Q: The target is a PhnB-like domain-containing protein from Rhodocyclales.

Target sequence: MKVLTYLSFPGNCADALKFYESAIGARIKTLVPVKGSPLEKDLPPAMRDKVLHAEFEIGTDTLMASDALGEGAAPAMSGFSVTLNTDTPKEAERLFAALAMGGKITMPLAETYWAHRFGMLVDRYGMPWMFNCAKPMA

Starting binder: SNEKYEILSARDDKNGKEYDVDADEVELVPSEKNSDGTYDSYAAIEDDGELVVLEVKYRVIKQ

Predicted structure:
């Protein structure tokens, strides 16, 4: 059994994934549009260019994504964050700077009791991110 | 609080292209102070529709 994160977007999933490629080195593995899929006949014509299903990698992990189907904007998600664990403070600083572009910092990246760097933001596509560069165990 | 920053240098972290940016044009990521009192960190800009991650060197200017 595996647990995978599924990201839902209000219609800009393809643009968001391209942004993640540039910002954090994500790799798009699969991108299936609504057009030409078995579900096309069940969806509004305006959805044809939207992402029915996508898979992408960050590091060694796979995530899934799509555009919200048939209802316009995806519901806001809360109580969750996609967490990037980094090996160095500089890696956290770089990824934080890149993902913050056009978004909103909700907790500035800083040292905490448990981490050399910890921070939170909501990116320009509405995804909540958390950054953690853990301190060694004492 | 009301700390201000001066960017001493900014370069594309992939190709080294120099950029002339002011501290109020970017979101500087807080970092640790170097022995000479400067900071090395990152910022991001959009250049011709493309995300560019900058390696920045800056210092804190007090009011």
């Amino acid at each position: 059994m595996k647990v995978l994160t599924y990201l839902s977007f209000p219609g800009n999933c393809a643009d968001a994934l391209k942004f993640y490629e540039s910002a954090i080195g994500a790799r798009i593995k699969t991108l299936v549009p609504v057009k030409g899929s078995p579900l096309e006949k069940d969806l509004p014509p305006a959805m044809r260019d939207k992402v029915l299903h996508a898979e992408f990698e960050i590091g060694t992990d796979t995530l899934m994504a799509s555009d919200a189907l048939g209802e316009g904007a995806a519901p806001a998600m809360s109580g969750f964050s996609v967490t990037l664990n980094t090996d160095t403070p500089k890696e956290a600083e770089r990824l934080f700077a890149a993902l913050a572009m056009g978004g909103k910092i909700t907790m500035p990246l800083a040292e905490t009791y448990w981490a050399h760097r910890f921070g939170m933001l909501v990116d320009r596509y509405g995804m909540p991110w958390m950054f953690n560069c853990a301190k060694p165990m004492a | 609080s009301n700390e201000k920053y001066e960017i001493l240098s900014a370069r594309d972290d992939k190709n080294g292209k120099e950029y002339d940016v002011d501290a109020d044009e970017v979101e500087l990521v807080p970092s640790e102070k170097n022995s000479d009192g400067t900071y090395d960190s990152y910022a991001a800009i959009e250049d011709d529709g493309e995300l560019v991650v900058l390696e920045v060197k800056y210092r804190v200017i007090k009011q």

A: All the structures and binding effects here come from computation, not measurement.

Q: The first step is D13E+E18P: good idea or bad idea for binding?

A: Good idea: predicted affinity rises, and this becomes the current lead. In a binder loop, Glu13 keeps the salt bridge that Asp13 makes with target Arg94. Loop position 18 has no steady contact either way, while binder Glu27 newly rests against target Ile105. Glutamate's longer reach may help, but neither substitution can be credited alone.

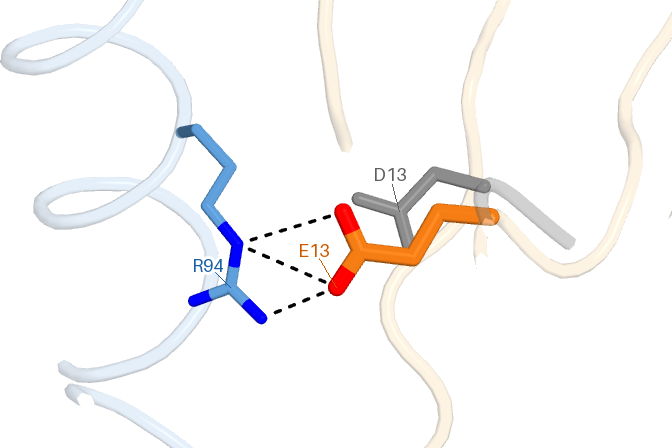
D13E beside target Arg94, with the old side chain gray, the new one orange and target residues blue. In every panel, a dashed line is a polar contact in that particular model; only those that persist from model to model count as bonds in the text.

Q: Does E13S make the binder bind better?

A: No, it is predicted to bind far worse. Serine loses the salt bridge to target Arg94, while binder Val53 leaves that arginine and binder Glu27 leaves target Ile105. A short, neutral side chain probably cannot hold Arg94 from this loop. Glu13 stays.

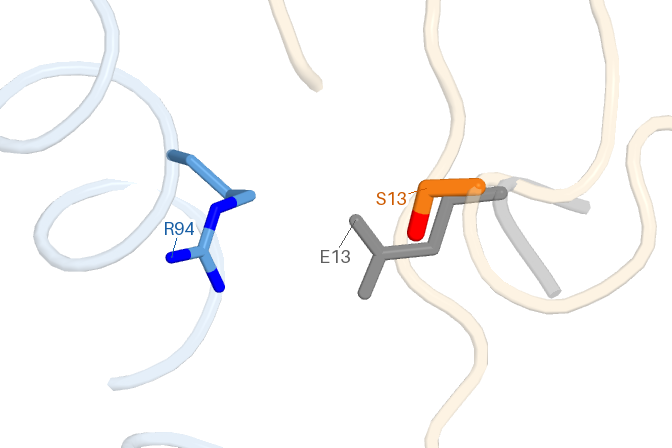
E13S with target Arg94.

Q: Does L51Y bring about stronger binding than the current lead's?

A: No, modelled binding weakens sharply. Leu51, on the binder's third strand, nestles against target Phe19, Ser22, Ala23 and Met101. Tyrosine adds a hydrogen bond to target Arg124 but gives up Ala23, and binder Val53 loses target Ala98. The ring may be too bulky to let the strand sit close.

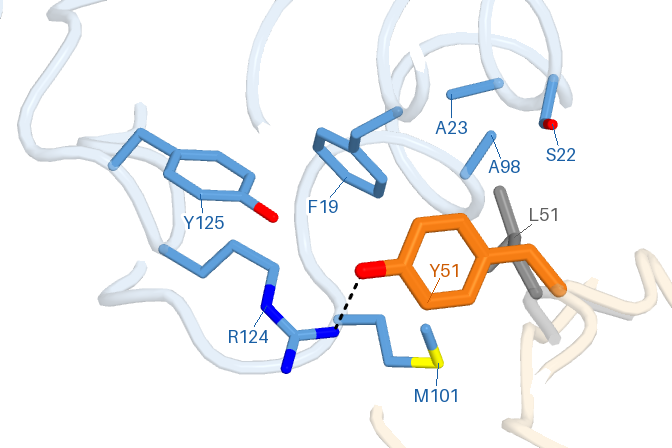
L51Y among target Phe19, Ser22, Ala23, Met101 and Arg124.

Q: Gain, loss or no change from E46M?

A: Essentially no change is predicted, so Glu46 stays. On the binder's second strand, glutamate and methionine both lie against target Met101, which suggests that this contact does not depend on charge.

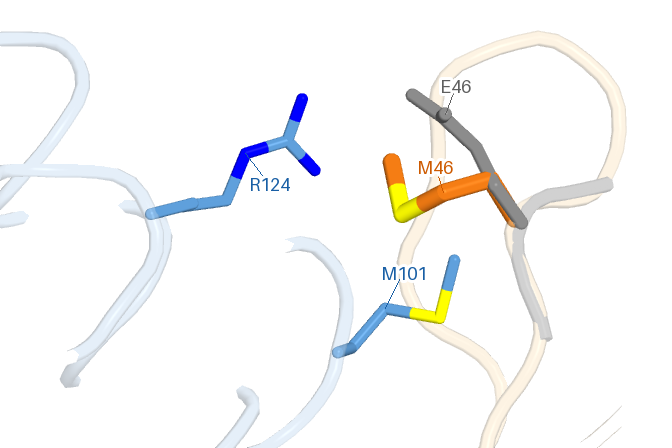
E46M near target Met101 and Arg124.

Q: If the binder carried V29K+Y42H, would binding get stronger?

A: No, it is expected to weaken greatly. In the current lead, loop residue Val29 touches target Glu93, Ala97 and Leu109, and Tyr42 on the second strand lies along target Glu93 and Arg94. The variant cannot be placed reliably, so its contacts are unknown. Burying lysine's charge could be costly, as could shrinking the ring.

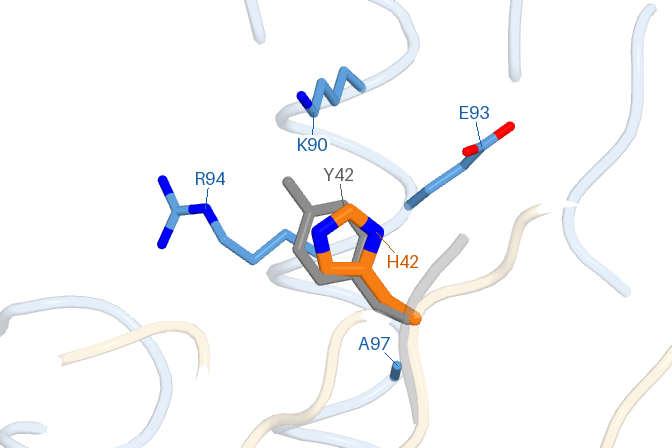
Y42H with target Lys90, Glu93, Arg94 and Ala97.

Q: How does E27Y compare with the current lead in affinity?

A: It comes out ahead in the predictions and becomes the current lead. Glu27, in a binder loop, touches only target Ile105, whereas tyrosine also reaches target Phe96. An aromatic ring plausibly suits this nonpolar patch better than a carboxylate. The gain comes even though binder Glu32 loses its salt bridge to target Arg117.

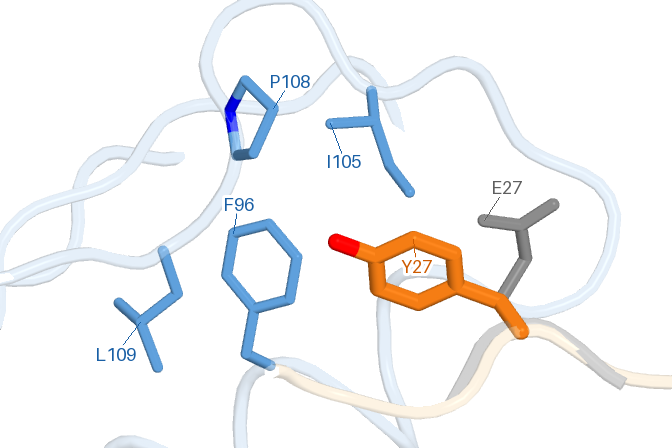
E27Y beside target Phe96, Ile105, Pro108 and Leu109.

Q: Is V29A+A44E a good idea or a bad one?

A: A bad one; computed binding drops steeply. Binder Val29 sits among target Glu93, Phe96, Ala97 and Leu109, and Ala44 on the second strand meets target Met101. No trustworthy arrangement emerges for the variant. Alanine may underfill the first site, and glutamate may bring unwelcome bulk and charge to the second.

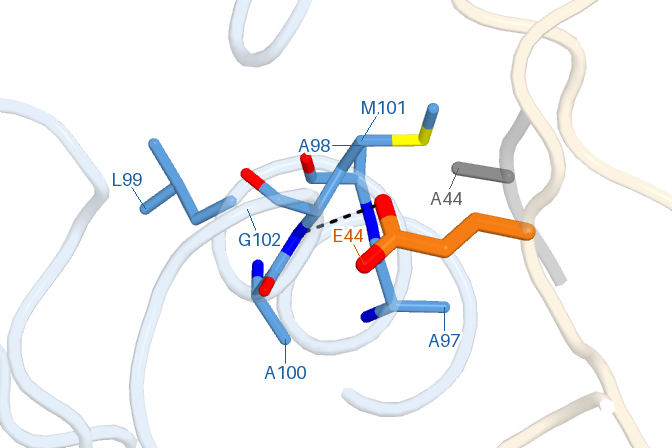
A44E near target Ala97, Ala98 and Met101.

Q: Does D40E+L51Y improve binding?

A: No, predicted binding is much worse. On the binder's second strand, position 40 keeps its backbone hydrogen bond to target Lys90. Binder Tyr51 again bonds to target Arg124, now losing target Ser22 and Ala23. Since L51Y is damaging alone, it could account for this result, leaving the effect of D40E unclear.

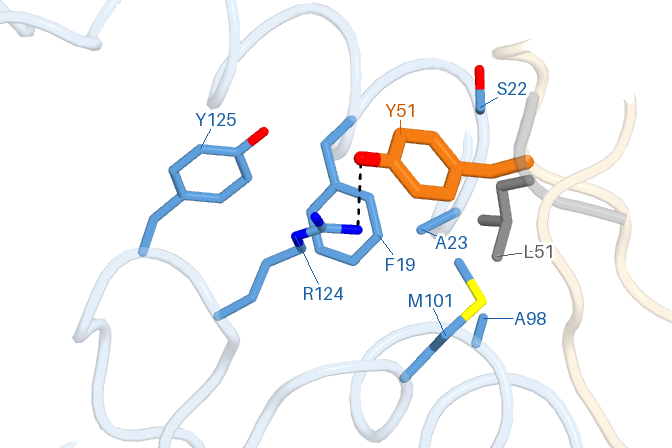
L51Y with target Phe19, Ser22, Ala23, Met101 and Arg124.

Q: Does S41T+Y42V give stronger binding than the current lead?

A: No, modelled binding weakens greatly. On the binder's second strand, Ser41 only grazes target Lys90 and Glu93, and threonine makes no lasting contact. Binder Val42 keeps target Glu93 but trades Arg94 for Ala97. Binder Ser31 also loses its hydrogen bonds to target Lys90 and Glu93, and binder Val29 leaves target Phe96, so the pair seems to unsettle the neighbouring loop.

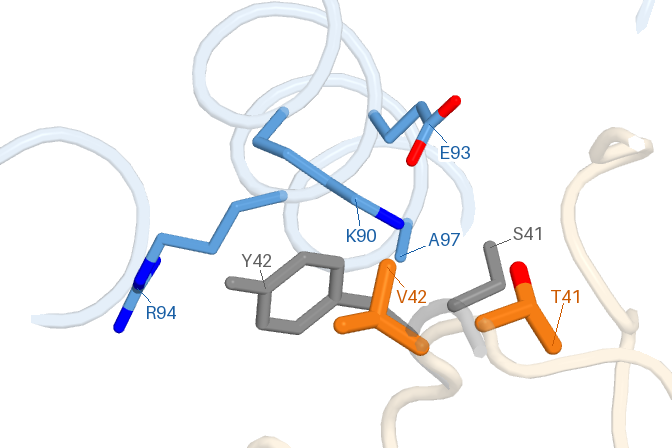
S41T+Y42V facing target Lys90, Glu93, Arg94 and Ala97.

Q: Gain, loss or no change from Y27M+E46W?

A: A predicted loss. Binder Met27 touches target Phe96 and Ile105, as tyrosine does. Binder Trp46 adds target Phe19 and Arg124 to its Met101 contact, while binder Val53 loses target Ala98. Either the missing ring at 27 or the bulk at 46 could be responsible.

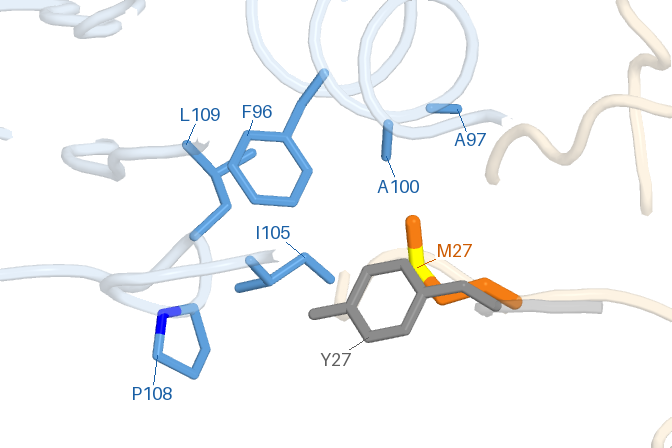
Y27M near target Phe96, Ile105, Pro108 and Leu109.

Q: With S41Q, would the binder hold the target more tightly?

A: No, its computed hold is far weaker. Serine's glancing contact with target Lys90 and Glu93 disappears. Binder Tyr27 and Val29 both lose target Phe96, and Val29 also loses Glu93. A larger residue at 41 may displace their loop, so even a position that hardly meets the target can matter.

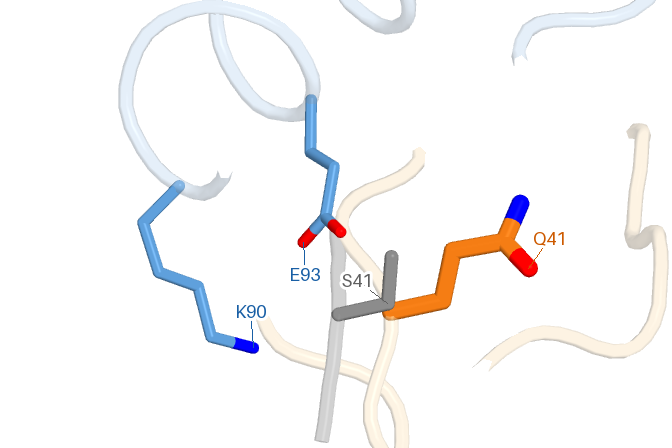
S41Q beside target Lys90 and Glu93.

Q: How does the E13Y variant compare with the current lead?

A: It matches it closely in predicted affinity, and Glu13 stays. Tyrosine replaces the salt bridge to target Arg94 with a hydrogen bond and packing, though binder Val53 loses that arginine. Given the serine result, engaging Arg94 appears to matter more than carrying a negative charge.

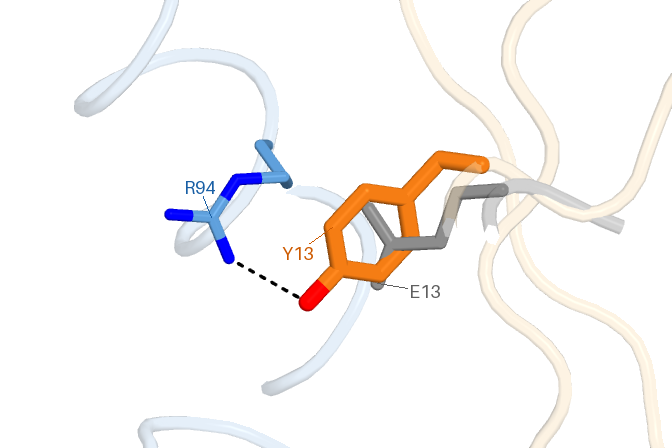
E13Y with target Arg94.

Q: L51A: good idea or bad idea?

A: Bad idea; predicted binding drops. Alanine still touches target Phe19, Ser22 and Ala23 but no longer reaches Met101. It gains a backbone hydrogen bond to Ser22, and binder Glu46 forms a salt bridge with target Arg124, yet these apparently cannot replace leucine's nonpolar bulk.

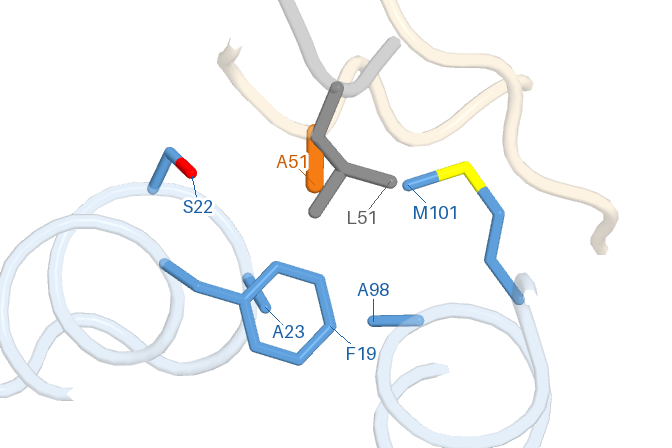
L51A among target Phe19, Ser22, Ala23, Ala98 and Met101.

Q: Does V29F+P30W make for better binding?

A: No, modelled binding is far worse. Binder Phe29 keeps target Glu93 and Leu109 but loses Phe96 and Ala97. Binder Pro30 skims the target, and tryptophan finds no stable contact there. The hydrogen bonds from binder Ser31 to target Lys90 and Glu93, and from binder Asp40 to Lys90, vanish, suggesting that added bulk pushes the loop away.

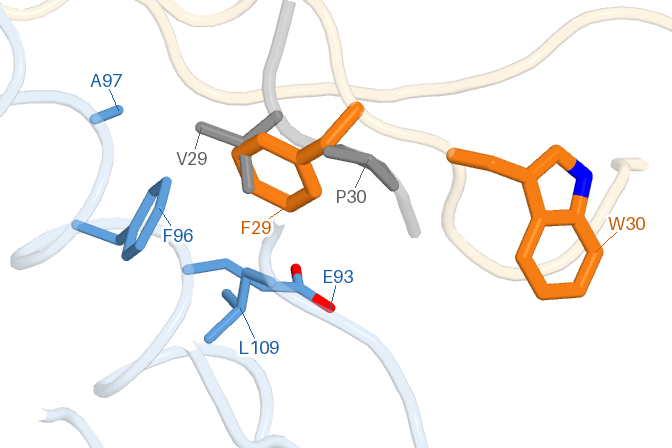
V29F+P30W with target Glu93, Phe96, Ala97 and Leu109.

Q: Does V29Y alone bring stronger binding?

A: No, predicted binding falls sharply. Tyrosine reaches target Arg117 but loses target Phe96 and Ala97, and the same hydrogen bonds from binder Ser31 and Asp40 break. A ring at 29 is thus enough to cause this pattern, probably because the space fits something valine's size.

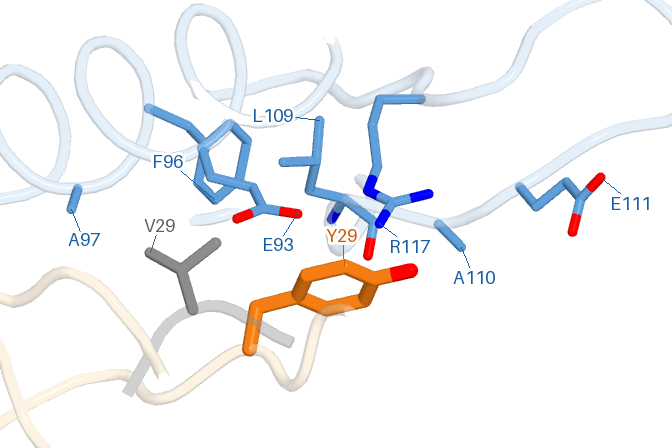
V29Y near target Glu93, Phe96, Ala97, Leu109 and Arg117.

Q: Gain, loss or no change from E13P+Y27Q?

A: A large computed loss. Binder Pro13 offers no salt bridge to target Arg94, and binder Val53 loses that residue too. Binder Gln27 keeps target Ile105 but not Phe96. Both substitutions remove contacts that look useful in earlier steps, though their shares cannot be separated.

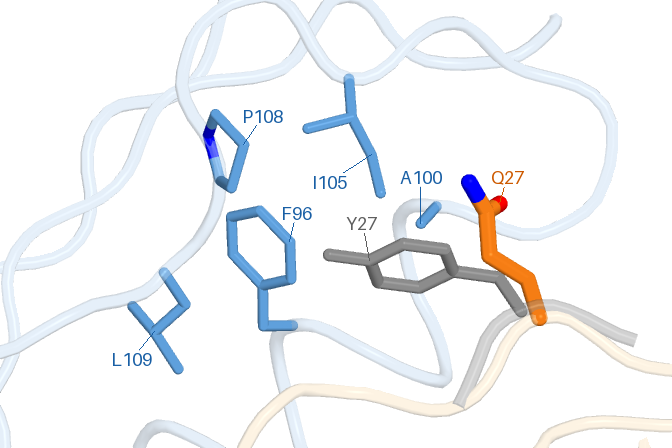
Y27Q beside target Phe96, Ile105, Pro108 and Leu109.

Q: If the binder carried Y42D+E46W, would binding strengthen?

A: No, it is expected to weaken greatly. The variant has no dependable placement, so contacts cannot explain the result. Aspartate removes the binder ring that covers target Glu93 and Arg94, and might repel Glu93. Tryptophan at binder position 46, by target Met101, may also contribute.

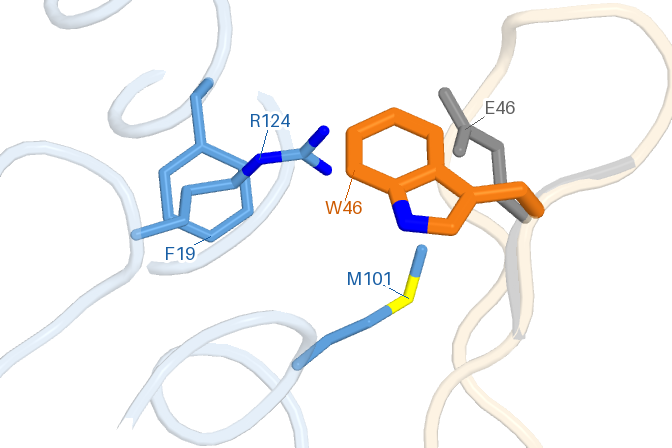
E46W, with the variant laid onto the earlier design's pose, near target Phe19, Met101 and Arg124.

Q: How does Y27V+Y42F compare with the current lead?

A: It falls short in predicted affinity. Binder Val27 retains target Ile105 but misses Phe96. Binder Phe42 still covers target Glu93 and Arg94 and adds Lys90, while binder Val53 loses target Ala98. The lost Phe96 contact is a plausible cause, but the missing hydroxyl at 42 could matter too.

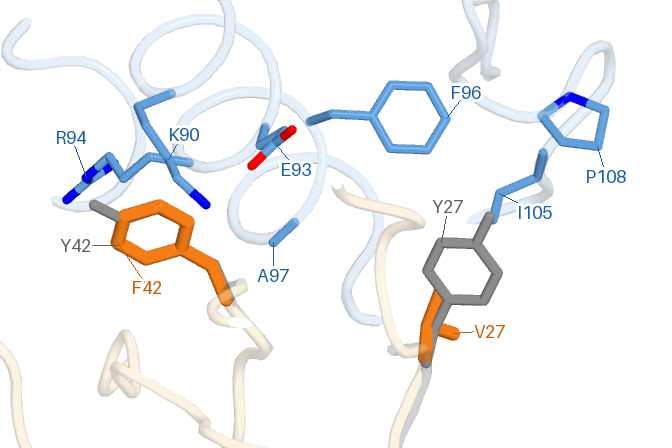
Y27V+Y42F with target Lys90, Glu93, Arg94, Phe96 and Ile105.

Q: Is E32I+S41F a good or bad idea for binding?

A: Bad; modelled binding drops a long way. Binder loop position 32 only brushes target Arg117 with either side chain. Unlike serine, binder Phe41 presses against target Glu93 and Leu109, but binder Val29 loses target Glu93, Phe96 and Ala97. As with glutamine, bulk at 41 seems to dislodge Val29.

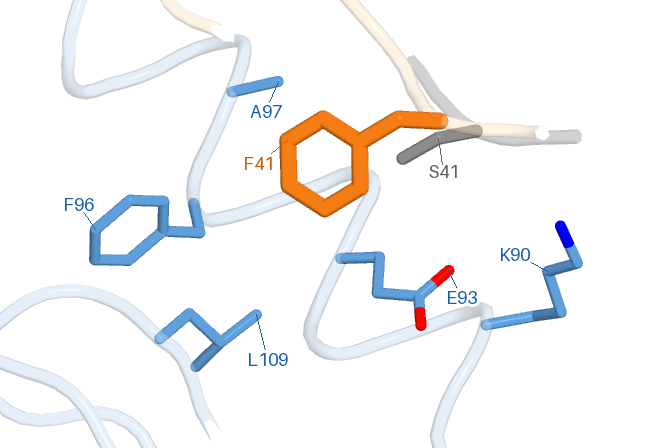
S41F among target Lys90, Glu93, Phe96, Ala97 and Leu109.

Q: Which design is best overall?

A: The one carrying D13E+E18P+E27Y, which is predicted to bind far better than the start, with a confidently modelled interface.

Final binder: SNEKYEILSARDEKNGKPYDVDADEVYLVPSEKNSDGTYDSYAAIEDDGELVVLEVKYRVIKQ

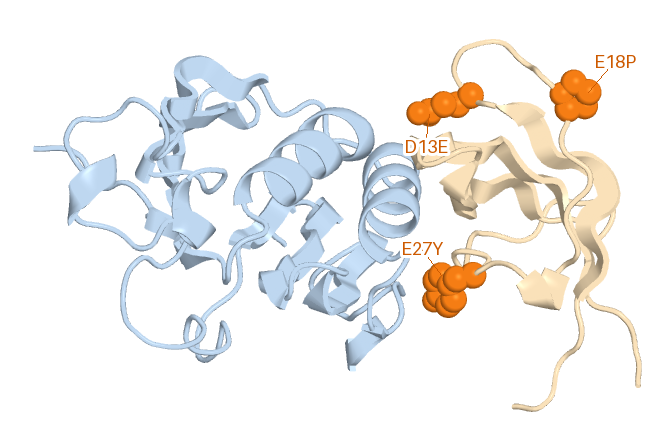
The final complex, with the target pale blue, the binder pale orange and side chains that differ from the start as orange spheres.

Q: What does this target want from a binder?

A: The predictions favor nonpolar side chains sized to their sites. That means an aromatic ring at binder position 27 against target Phe96 and Ile105, a compact valine at 29 against target Phe96, Ala97 and Leu109, and leucine at 51 spanning target Phe19, Ala23 and Met101. Binder Ala44 and Glu46 also meet Met101, with methionine tolerated at 46, and binder Val53 covers target Arg94 and Ala98.

Along the target's charged helix, they favor glutamate or tyrosine at binder position 13 to engage Arg94, and probably a ring at 42 over Glu93 and Arg94. They also favor keeping the hydrogen bonds from binder Ser31 to target Lys90 and Glu93, and the backbone bond between binder Asp40 and Lys90.

They argue against rings at binder position 29, tyrosine or alanine at 51, serine at 13 and enlarging Ser41. Charges at 29 or 44 look risky, though that evidence comes only from paired substitutions. In these models, a new contact rarely pays when it displaces the close packing around it.